Scientist: The target is the preprotein translocase subunit SecB from Pseudomonadota.

Target sequence: MITPLQHAVECLQIRDVLIHDSEAFIAEDFDPKYGAGVDGLQIQLKHMVSHSQVLEVEDGEQTQQLFRVFIQLGARWVEAAPREQGGGEGTVAEEQVKAQIEATLIAEYALTDHPGKEALDAFALKNASYHVWPYWREYLSSQCQRMGLPKVVVPTIQVAQHHLQQGESRDIADS

Starting minibinder: MVEYTFKVPAEVWVDIELLPDEGDLFRIFILLAYAAFRAAKKGKKDVEVYYYNDDGDLIKIKLKFEDDDDEAVEVVVEVR

The predicted pose of the binder on its target:
Amino acid sequence: MITPLQHAVECLQIRDVLIHDSEAFIAEDFDPKYGAGVDGLQIQLKHMVSHSQVLEVEDGEQTQQLFRVFIQLGARWVEAAPREQGGGEGTVAEEQVKAQIEATLIAEYALTDHPGKEALDAFALKNASYHVWPYWREYLSSQCQRMGLPKVVVPTIQVAQHHLQQGESRDIADS
Amino acid sequence: MVEYTFKVPAEVWVDIELLPDEGDLFRIFILLAYAAFRAAKKGKKDVEVYYYNDDGDLIKIKLKFEDDDDEAVEVVVEVR
């Protein structure tokens, strides 16, 4: 018996990687090339599979199904709030974003058979990100260069065919 | 025609210095996406995600979500 994920893999063929939207900015009070303190900024990353879709499109004389996974990606440079205000427990420093680069990428697949919602959800959450990651690495690198920001080197994706380490999650329902 | 399979409202930013070395970063983001999906599907506000890094240390990340605000994320890293 194959898993839902394995079933989805058999039904999906990568077709394209698209940019759905993107945004980048540098804060008015920050100069990444000549300003002081770029080395003191904290770098934060975002990666989120936000949603997926099944849609039908006409391709010539035939209707075909597509599966699209929307993946939100980002990098930002953050300065901690001034220490004087961060001294109280109820005043955990509000981070000030000095620069930010974001993109929503679409992994688009031809869907030869519909393997069911569970299988598509598993694929969207576990596999689709592998197909967009190289595009995000290149996009982030090129945007950093154009914005005068230091490069953020994100690792290349390596998938061991044999041994993917798995994590666990659990809900924190009560105190 | 458009048919959603799921929709996850959460947005999570993680300090790169709290993330493990190469190779594990991507796996952590998959776990975080899965946790956000579970929180959205179950209506829970907080979830805990953990994984083992390349050195065998247990890294624990707590995700906190506020009502109507997807920006409130607390990340706590524990090493064992």

Every structure and outcome here is computed, and none is measured.

The first design is W13S+E48W. The binder's Trp13, in a loop, rests against target strand residues including Gln44, Lys46, Gly74 and Arg76. Its Glu48, in the second strand, makes a backbone hydrogen bond and a salt bridge with target Arg170. Do these mutations reduce affinity?

Colleague: Yes, predicted affinity falls sharply, so we keep the starting design. No reliable binding pose emerges. Serine probably cannot cover the surface that tryptophan does, though losing the salt bridge may also matter.

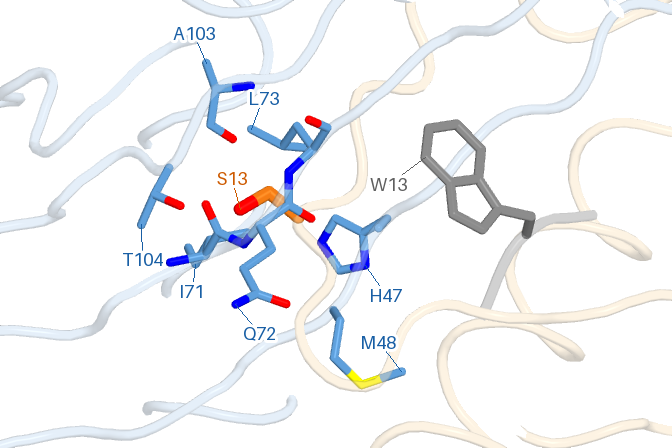
W13S overlaid on the earlier pose, with the old side chain gray, the new one orange, and target residues including His47, Met48 and Gln72 blue. These views use one predicted model apiece and draw its polar contacts as dashes; the discussion ignores those that don't recur across predictions.

Scientist: K7G+W13A trims the same tryptophan along with binder loop residue Lys7, which touches target His51. Does it improve complementarity?

Colleague: No, predicted binding is far worse, and the binder cannot be placed with confidence. Alanine lacks the broad ring, and glycine may loosen the loop.

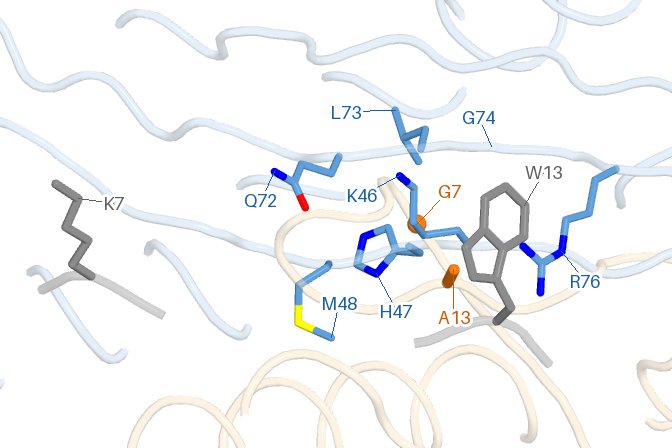
K7G+W13A overlaid on the earlier pose, with target Lys46, Gly74 and Arg76.

Scientist: V2M+W13S changes Trp13 and the binder's first-strand Val2, which lies against target Gln53 and Leu55. Should I consider it a downgrade?

Colleague: Yes, a predicted downgrade. The pose is again uncertain, and losing Trp13 is the common thread.

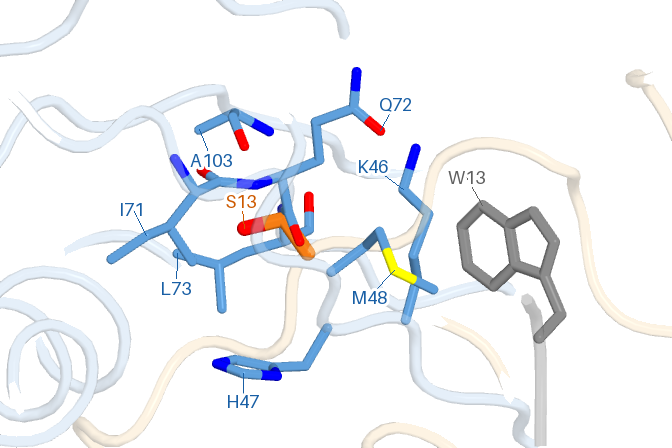
W13S overlaid on the earlier pose, near target Lys46, His47 and Met48.

Scientist: W13Y+G23W keeps a ring at position 13 and enlarges binder loop residue Gly23, which grazes target Pro155. How does binding shift, if at all?

Colleague: It shifts downward in the prediction, with no dependable pose. Tyrosine may be an incomplete substitute for tryptophan, or the loop may not accommodate bulk at position 23.

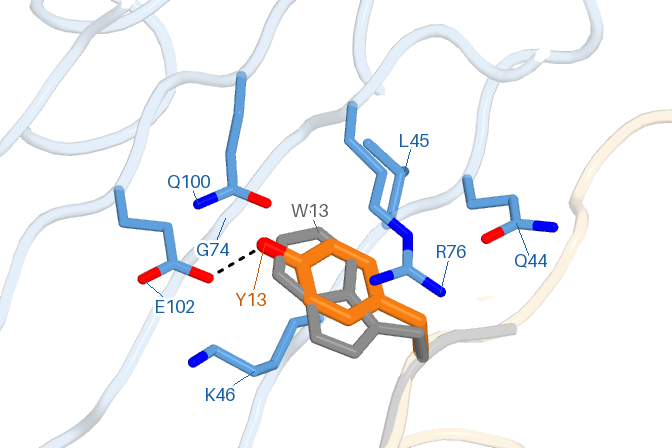
W13Y among target Gln44, Lys46, Arg76 and Glu102.

Scientist: Judge F37M+D46Y. The binder's helix residue Phe37 contacts target Asp121 and Leu125, and its second-strand Asp46 pairs backbones with target Ile172. Does binding drop?

Colleague: No, it is predicted to hold steady, and the starting design stays. The pose moves and neither new residue keeps a stable contact, suggesting that the old contacts are dispensable.

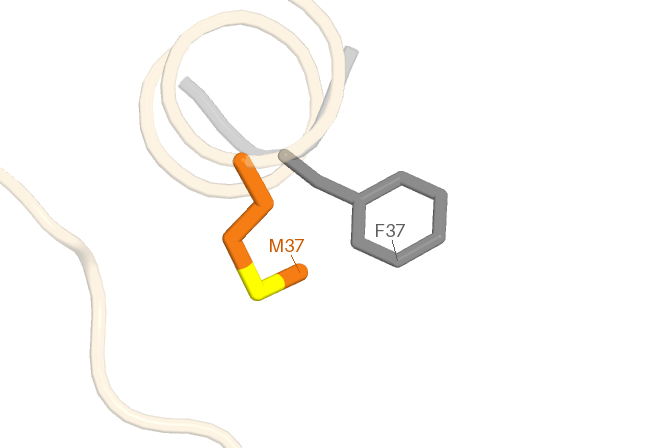
F37M with the old binder overlaid on the new pose and no target residue close enough to draw.

Scientist: W13T+F26M replaces Trp13 and the binder's helix residue Phe26, which nestles against target Ser129, Tyr130, Trp133 and Ile157. Does it reduce affinity?

Colleague: Yes, computed affinity decreases greatly, and no pose is trustworthy. Removing aromatic rings from separate patches probably costs too much packing, though I cannot divide the blame.

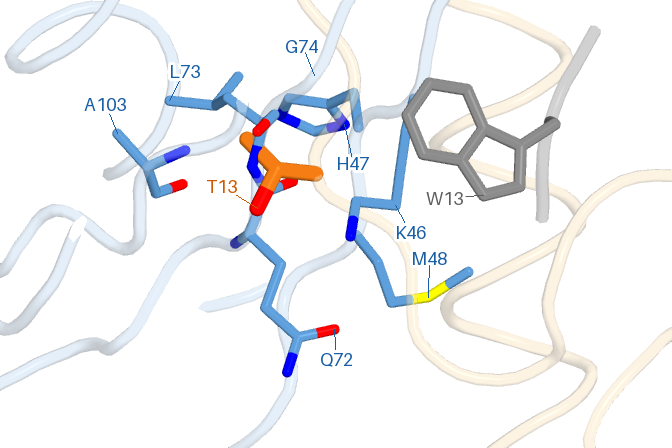
W13T overlaid on the earlier pose, near target Lys46, Gln72 and Gly74.

Scientist: In L19W+R38K, binder loop residue Leu19 starts out brushing target Leu45. Arg38, on the binder's helix, hydrogen-bonds to target Ser169 and forms a salt bridge with Asp171. Is the fit better?

Colleague: No, modelled binding worsens. With the pose unresolved, I can only suggest that tryptophan crowds the loop or lysine cannot reproduce arginine's hydrogen bonds.

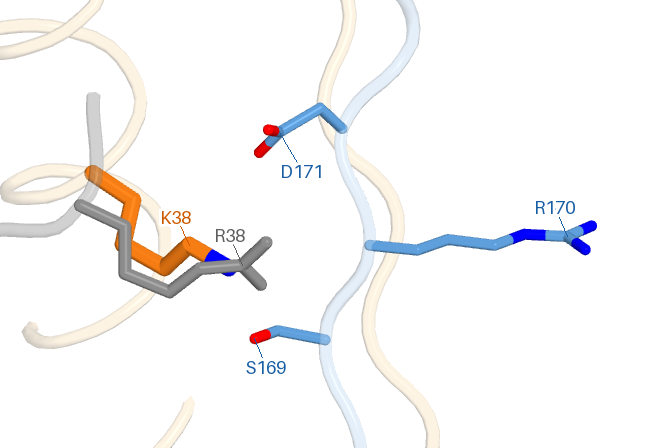
R38K overlaid on the earlier pose, beside target Ser169, Arg170 and Asp171.

Scientist: Next is T5N+A33D. The binder's first-strand Thr5 hydrogen-bonds to target Ser52 and Lys117, and its helix residue Ala33 touches target Val49. Is this a downgrade?

Colleague: No, it is a predicted upgrade, and both mutations carry forward into the best design so far. Asn5 only skims target Ser50 and His51, while Asp33 hydrogen-bonds to target His47 and contacts Met48. Binder Lys44 gains a salt bridge with target Asp174. The new polar contacts may help, as may a rearranged first strand, but neither mutation is tested alone.

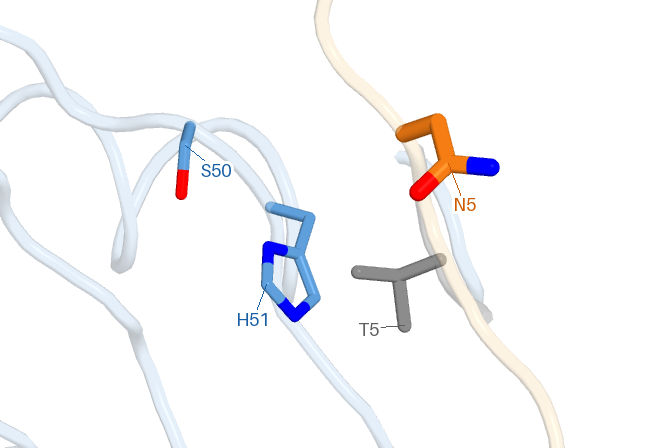
T5N near target Ser50 and His51, with the old binder overlaid on the new pose.

Scientist: In that strand, binder Glu3 now hydrogen-bonds to target Gln53, and binder Tyr4 pairs backbones with target Ser52 and leans on Lys117. How does binding shift with E3D+Y4K?

Colleague: Downward, according to the prediction. Asp3 pairs backbones with target Val54, while Lys4 touches target His51 and loses the Ser52 pairing. The strand may be aligned less favorably.

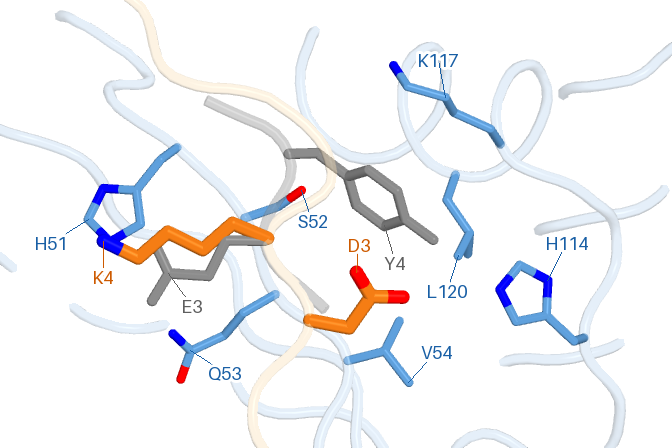
E3D+Y4K with target His51, Ser52, Val54 and Lys117.

Scientist: Judge Y4Q+F26Q, which removes the binder's rings beside target Lys117 and the Tyr130 and Trp133 patch. Does binding drop?

Colleague: No, computed binding holds steady, and the mutations are not kept. Gln4 contacts target Val54, Lys117 and Leu120. Gln26 still meets target Tyr130, Trp133 and Ile157, and hydrogen-bonds to Ser129, which may compensate for the missing ring.

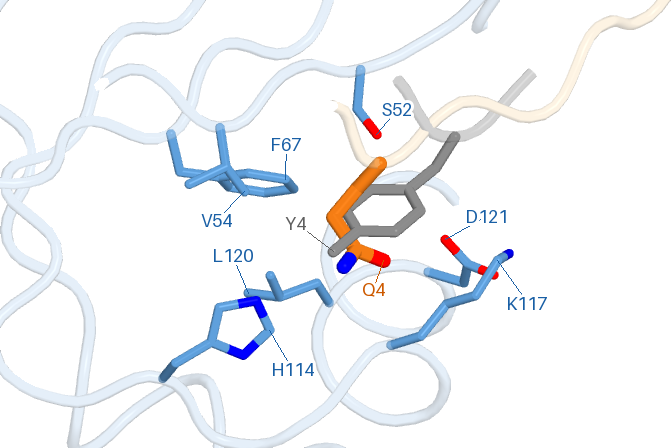
Y4Q near target Val54, Lys117 and Leu120.

Scientist: K42Q+Y51Q alters the binder's helix and second strand, where neither Lys42 nor Tyr51 currently has a lasting target contact. Does it reduce affinity?

Colleague: No, predicted affinity rises greatly, making this the best design so far, with both mutations retained. Gln51 lies against target Asp171 and Ile172, Gln42 has no stable partner, and binder Lys44 loses its salt bridge. The second strand may hold the target's tail better, but these contacts hardly explain so large a gain.

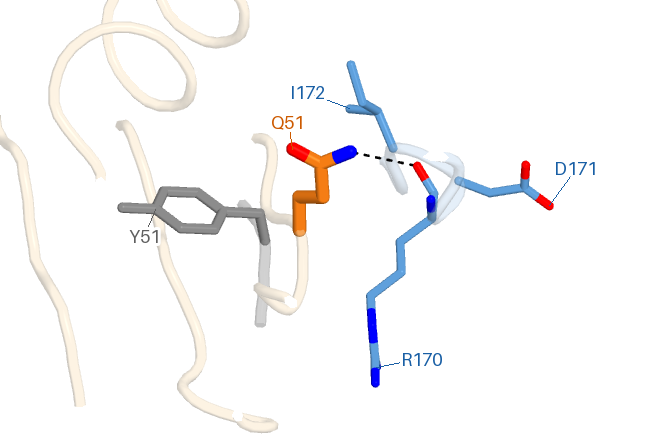
Y51Q beside target Arg170, Asp171 and Ile172, with the old binder overlaid on the new pose.

Scientist: Now F6Y+R38Q. Binder loop residue Phe6 sits between the target's strand at Val49 to His51 and its helix at Asp121, Ala124 and Leu125. Binder Arg38 now forms a salt bridge with target Asp174. Does complementarity improve?

Colleague: No, predicted binding becomes much worse. Tyr6 keeps those neighbors and adds hydrogen bonds to target Ser52 and Asp121, while Gln38 loses the bridge. Burying a hydroxyl may cost more than its bonds repay, or the lost charge pair may be responsible.

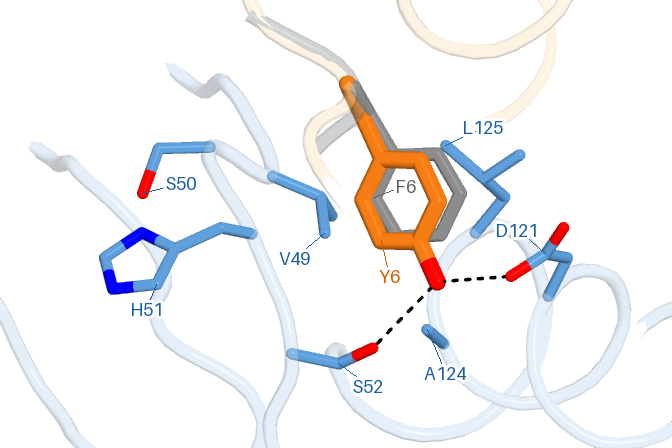
F6Y among target Val49, Ser52, Asp121 and Leu125.

Scientist: Binder Glu3 now hydrogen-bonds to target His51. Binder loop residue Ile16 pairs backbones with target Ile43 and presses against Ile43 and Leu45. Would E3N+I16T count as a downgrade?

Colleague: Yes, a large one in the prediction. The pose moves, Asn3 bonds to target Gln53, and Thr16 keeps its neighbors while adding a hydrogen bond to target Ile43. Threonine may be too polar for this greasy patch, though the strand mutation could also contribute.

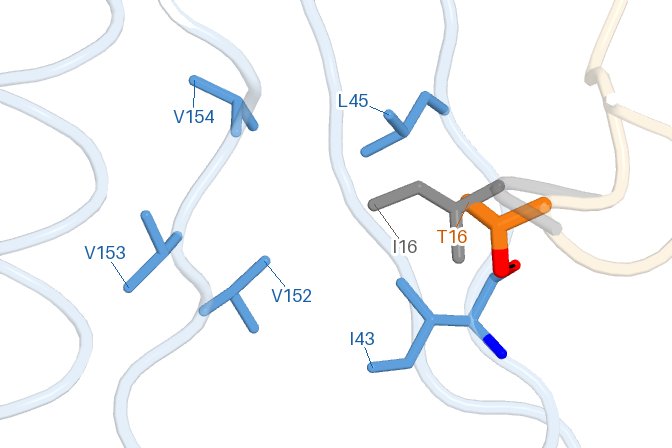
I16T near target Ile43, Leu45 and Val154.

Scientist: For A10S+D33E, binder loop residue Ala10 just reaches target Met48, and binder Asp33 now only grazes target His47, Met48 and Val49. Can you tell me how binding shifts?

Colleague: Modelled binding shifts steeply downward. Ser10 stays peripheral, while Glu33 hydrogen-bonds to target His47 and the backbone of Met48 and Val49. However, binder Phe29 loses target Trp133, and binder Glu71 loses its salt bridge with target Arg76. The longer side chain may gain bonds at the expense of nearby packing.

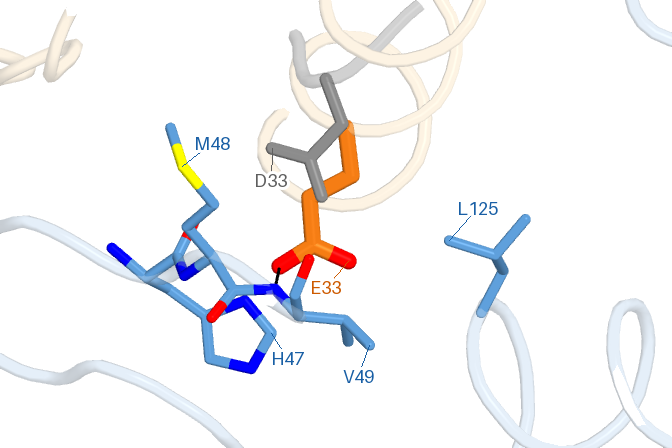
D33E beside target His47, Met48, Val49 and Leu125.

Scientist: Judge Y4F+V14L. Binder Tyr4 still meets target Ser52 and Lys117, and binder loop residue Val14 pairs backbones with target Leu45. Does binding drop?

Colleague: Yes, it is predicted to drop heavily, leaving no credible pose to explain why. The tyrosine hydroxyl may matter, or valine's branching may hold the extended backbone better than leucine does.

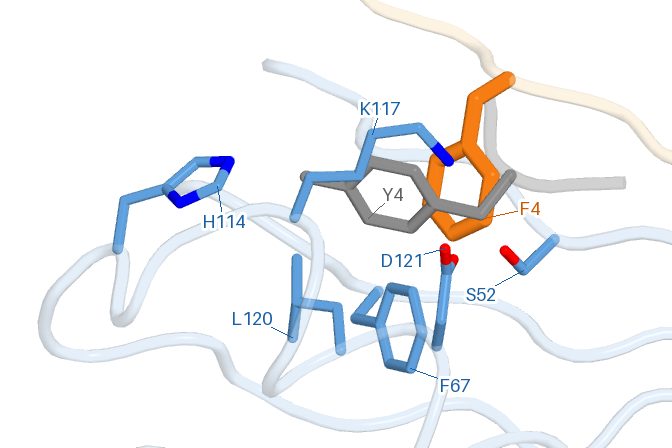
Y4F near target Ser52, Lys117 and Asp121.

Scientist: E3N+I30F changes binder Glu3, beside target His51, and binder helix residue Ile30, which rests on target Lys126. Does it reduce affinity?

Colleague: Yes, expected affinity decreases sharply. In a shifted pose, Asn3 pairs backbones with target Val54. Phe30 reaches target Ser129, Tyr130, Ile157 and His162, while binder Phe26 loses Ser129 and Tyr130. The new ring seems to displace its neighbor.

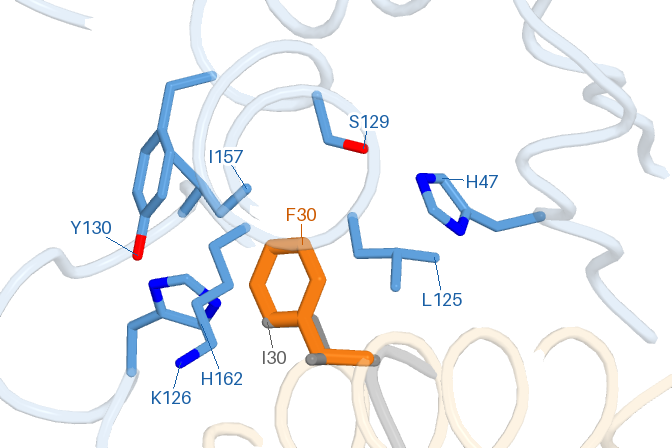
I30F near target Lys126, Ser129 and Tyr130, with the old binder overlaid on the new pose.

Scientist: I30F+Y34E combines that substitution with a change to binder helix residue Tyr34, which touches target Ile172. Does this improve the fit?

Colleague: No, computed binding is far worse. The pose shifts, and Glu34 scarcely reaches target Leu125. Phe30 again takes target Ser129 and Tyr130 from binder Phe26, supporting the idea that the rings compete.

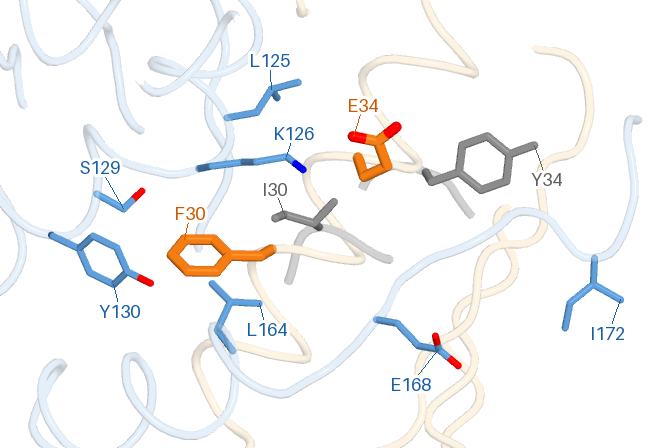
I30F+Y34E with target Leu125, Ser129, Tyr130 and Ile172.

Scientist: Y4Q+R27Y replaces binder Tyr4, beside target Ser52 and Lys117, and binder helix residue Arg27, which forms a salt bridge with target Glu168. Is it a downgrade from the best design so far?

Colleague: Yes, a predicted downgrade. The binder repositions, with Gln4 keeping the backbone pairing and bonding to target Asp121, and Tyr27 bonding to the backbone of target Gln158. Since Y4Q appears earlier in a neutral pair, the lost salt bridge is the likelier cause.

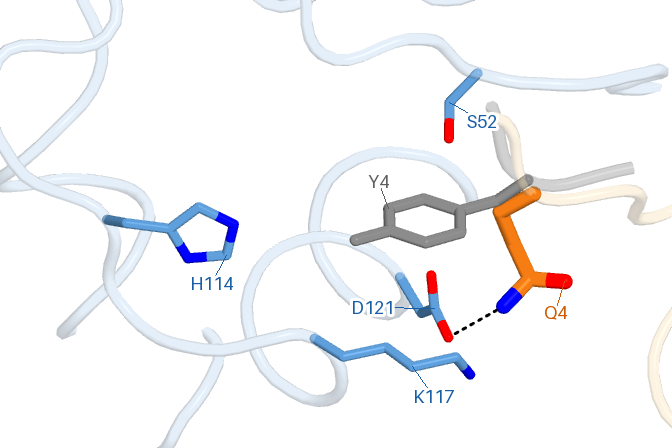
Y4Q near target Ser52, His114, Lys117 and Asp121.

Scientist: Which design is best overall?

Colleague: T5N+A33D+K42Q+Y51Q, which is predicted to bind far better than the start and has a confidently modelled interface.

Its sequence is: MVEYNFKVPAEVWVDIELLPDEGDLFRIFILLDYAAFRAAKQGKKDVEVYQYNDDGDLIKIKLKFEDDDDEAVEVVVEVR

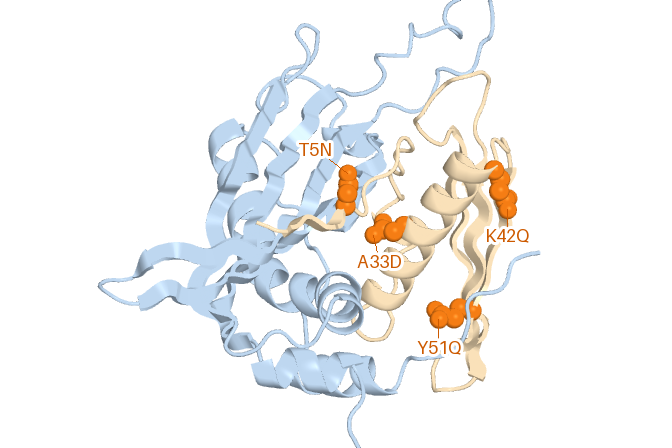
The final complex, with the target pale blue, the binder pale orange and the side chains changed by T5N+A33D+K42Q+Y51Q as orange spheres.

Scientist: What does this target want from a binder?

Colleague: The predictions favor an extended binder segment that pairs backbones with target Ile43, Leu45, Ser50, Ser52 and Val54. Along it, they favor the binder's broad Trp13 ring, a nonpolar Phe6 between the target's strand and helix, and branched hydrophobic residues at Val14 and Ile16. Trp13 has the most support, since every design replacing it fares worse.

On the binder's helix, Leu25, Phe26 and Phe29 cover the area around target Trp133, although glutamine at position 26 is tolerated in one pair. The predictions favor isoleucine over phenylalanine at 30 and aspartate over glutamate at 33. The target's acidic tail is met by binder Arg27 and Arg38, and by a second strand that pairs through Glu48 and Tyr50, with Gln51 alongside.

They argue against shrinking Trp13, crowding Phe26 or removing those arginines, and extra hydrogen bonds alone do not ensure better predicted binding. Because the mutations all come in pairs, each preference at a single position remains an inference.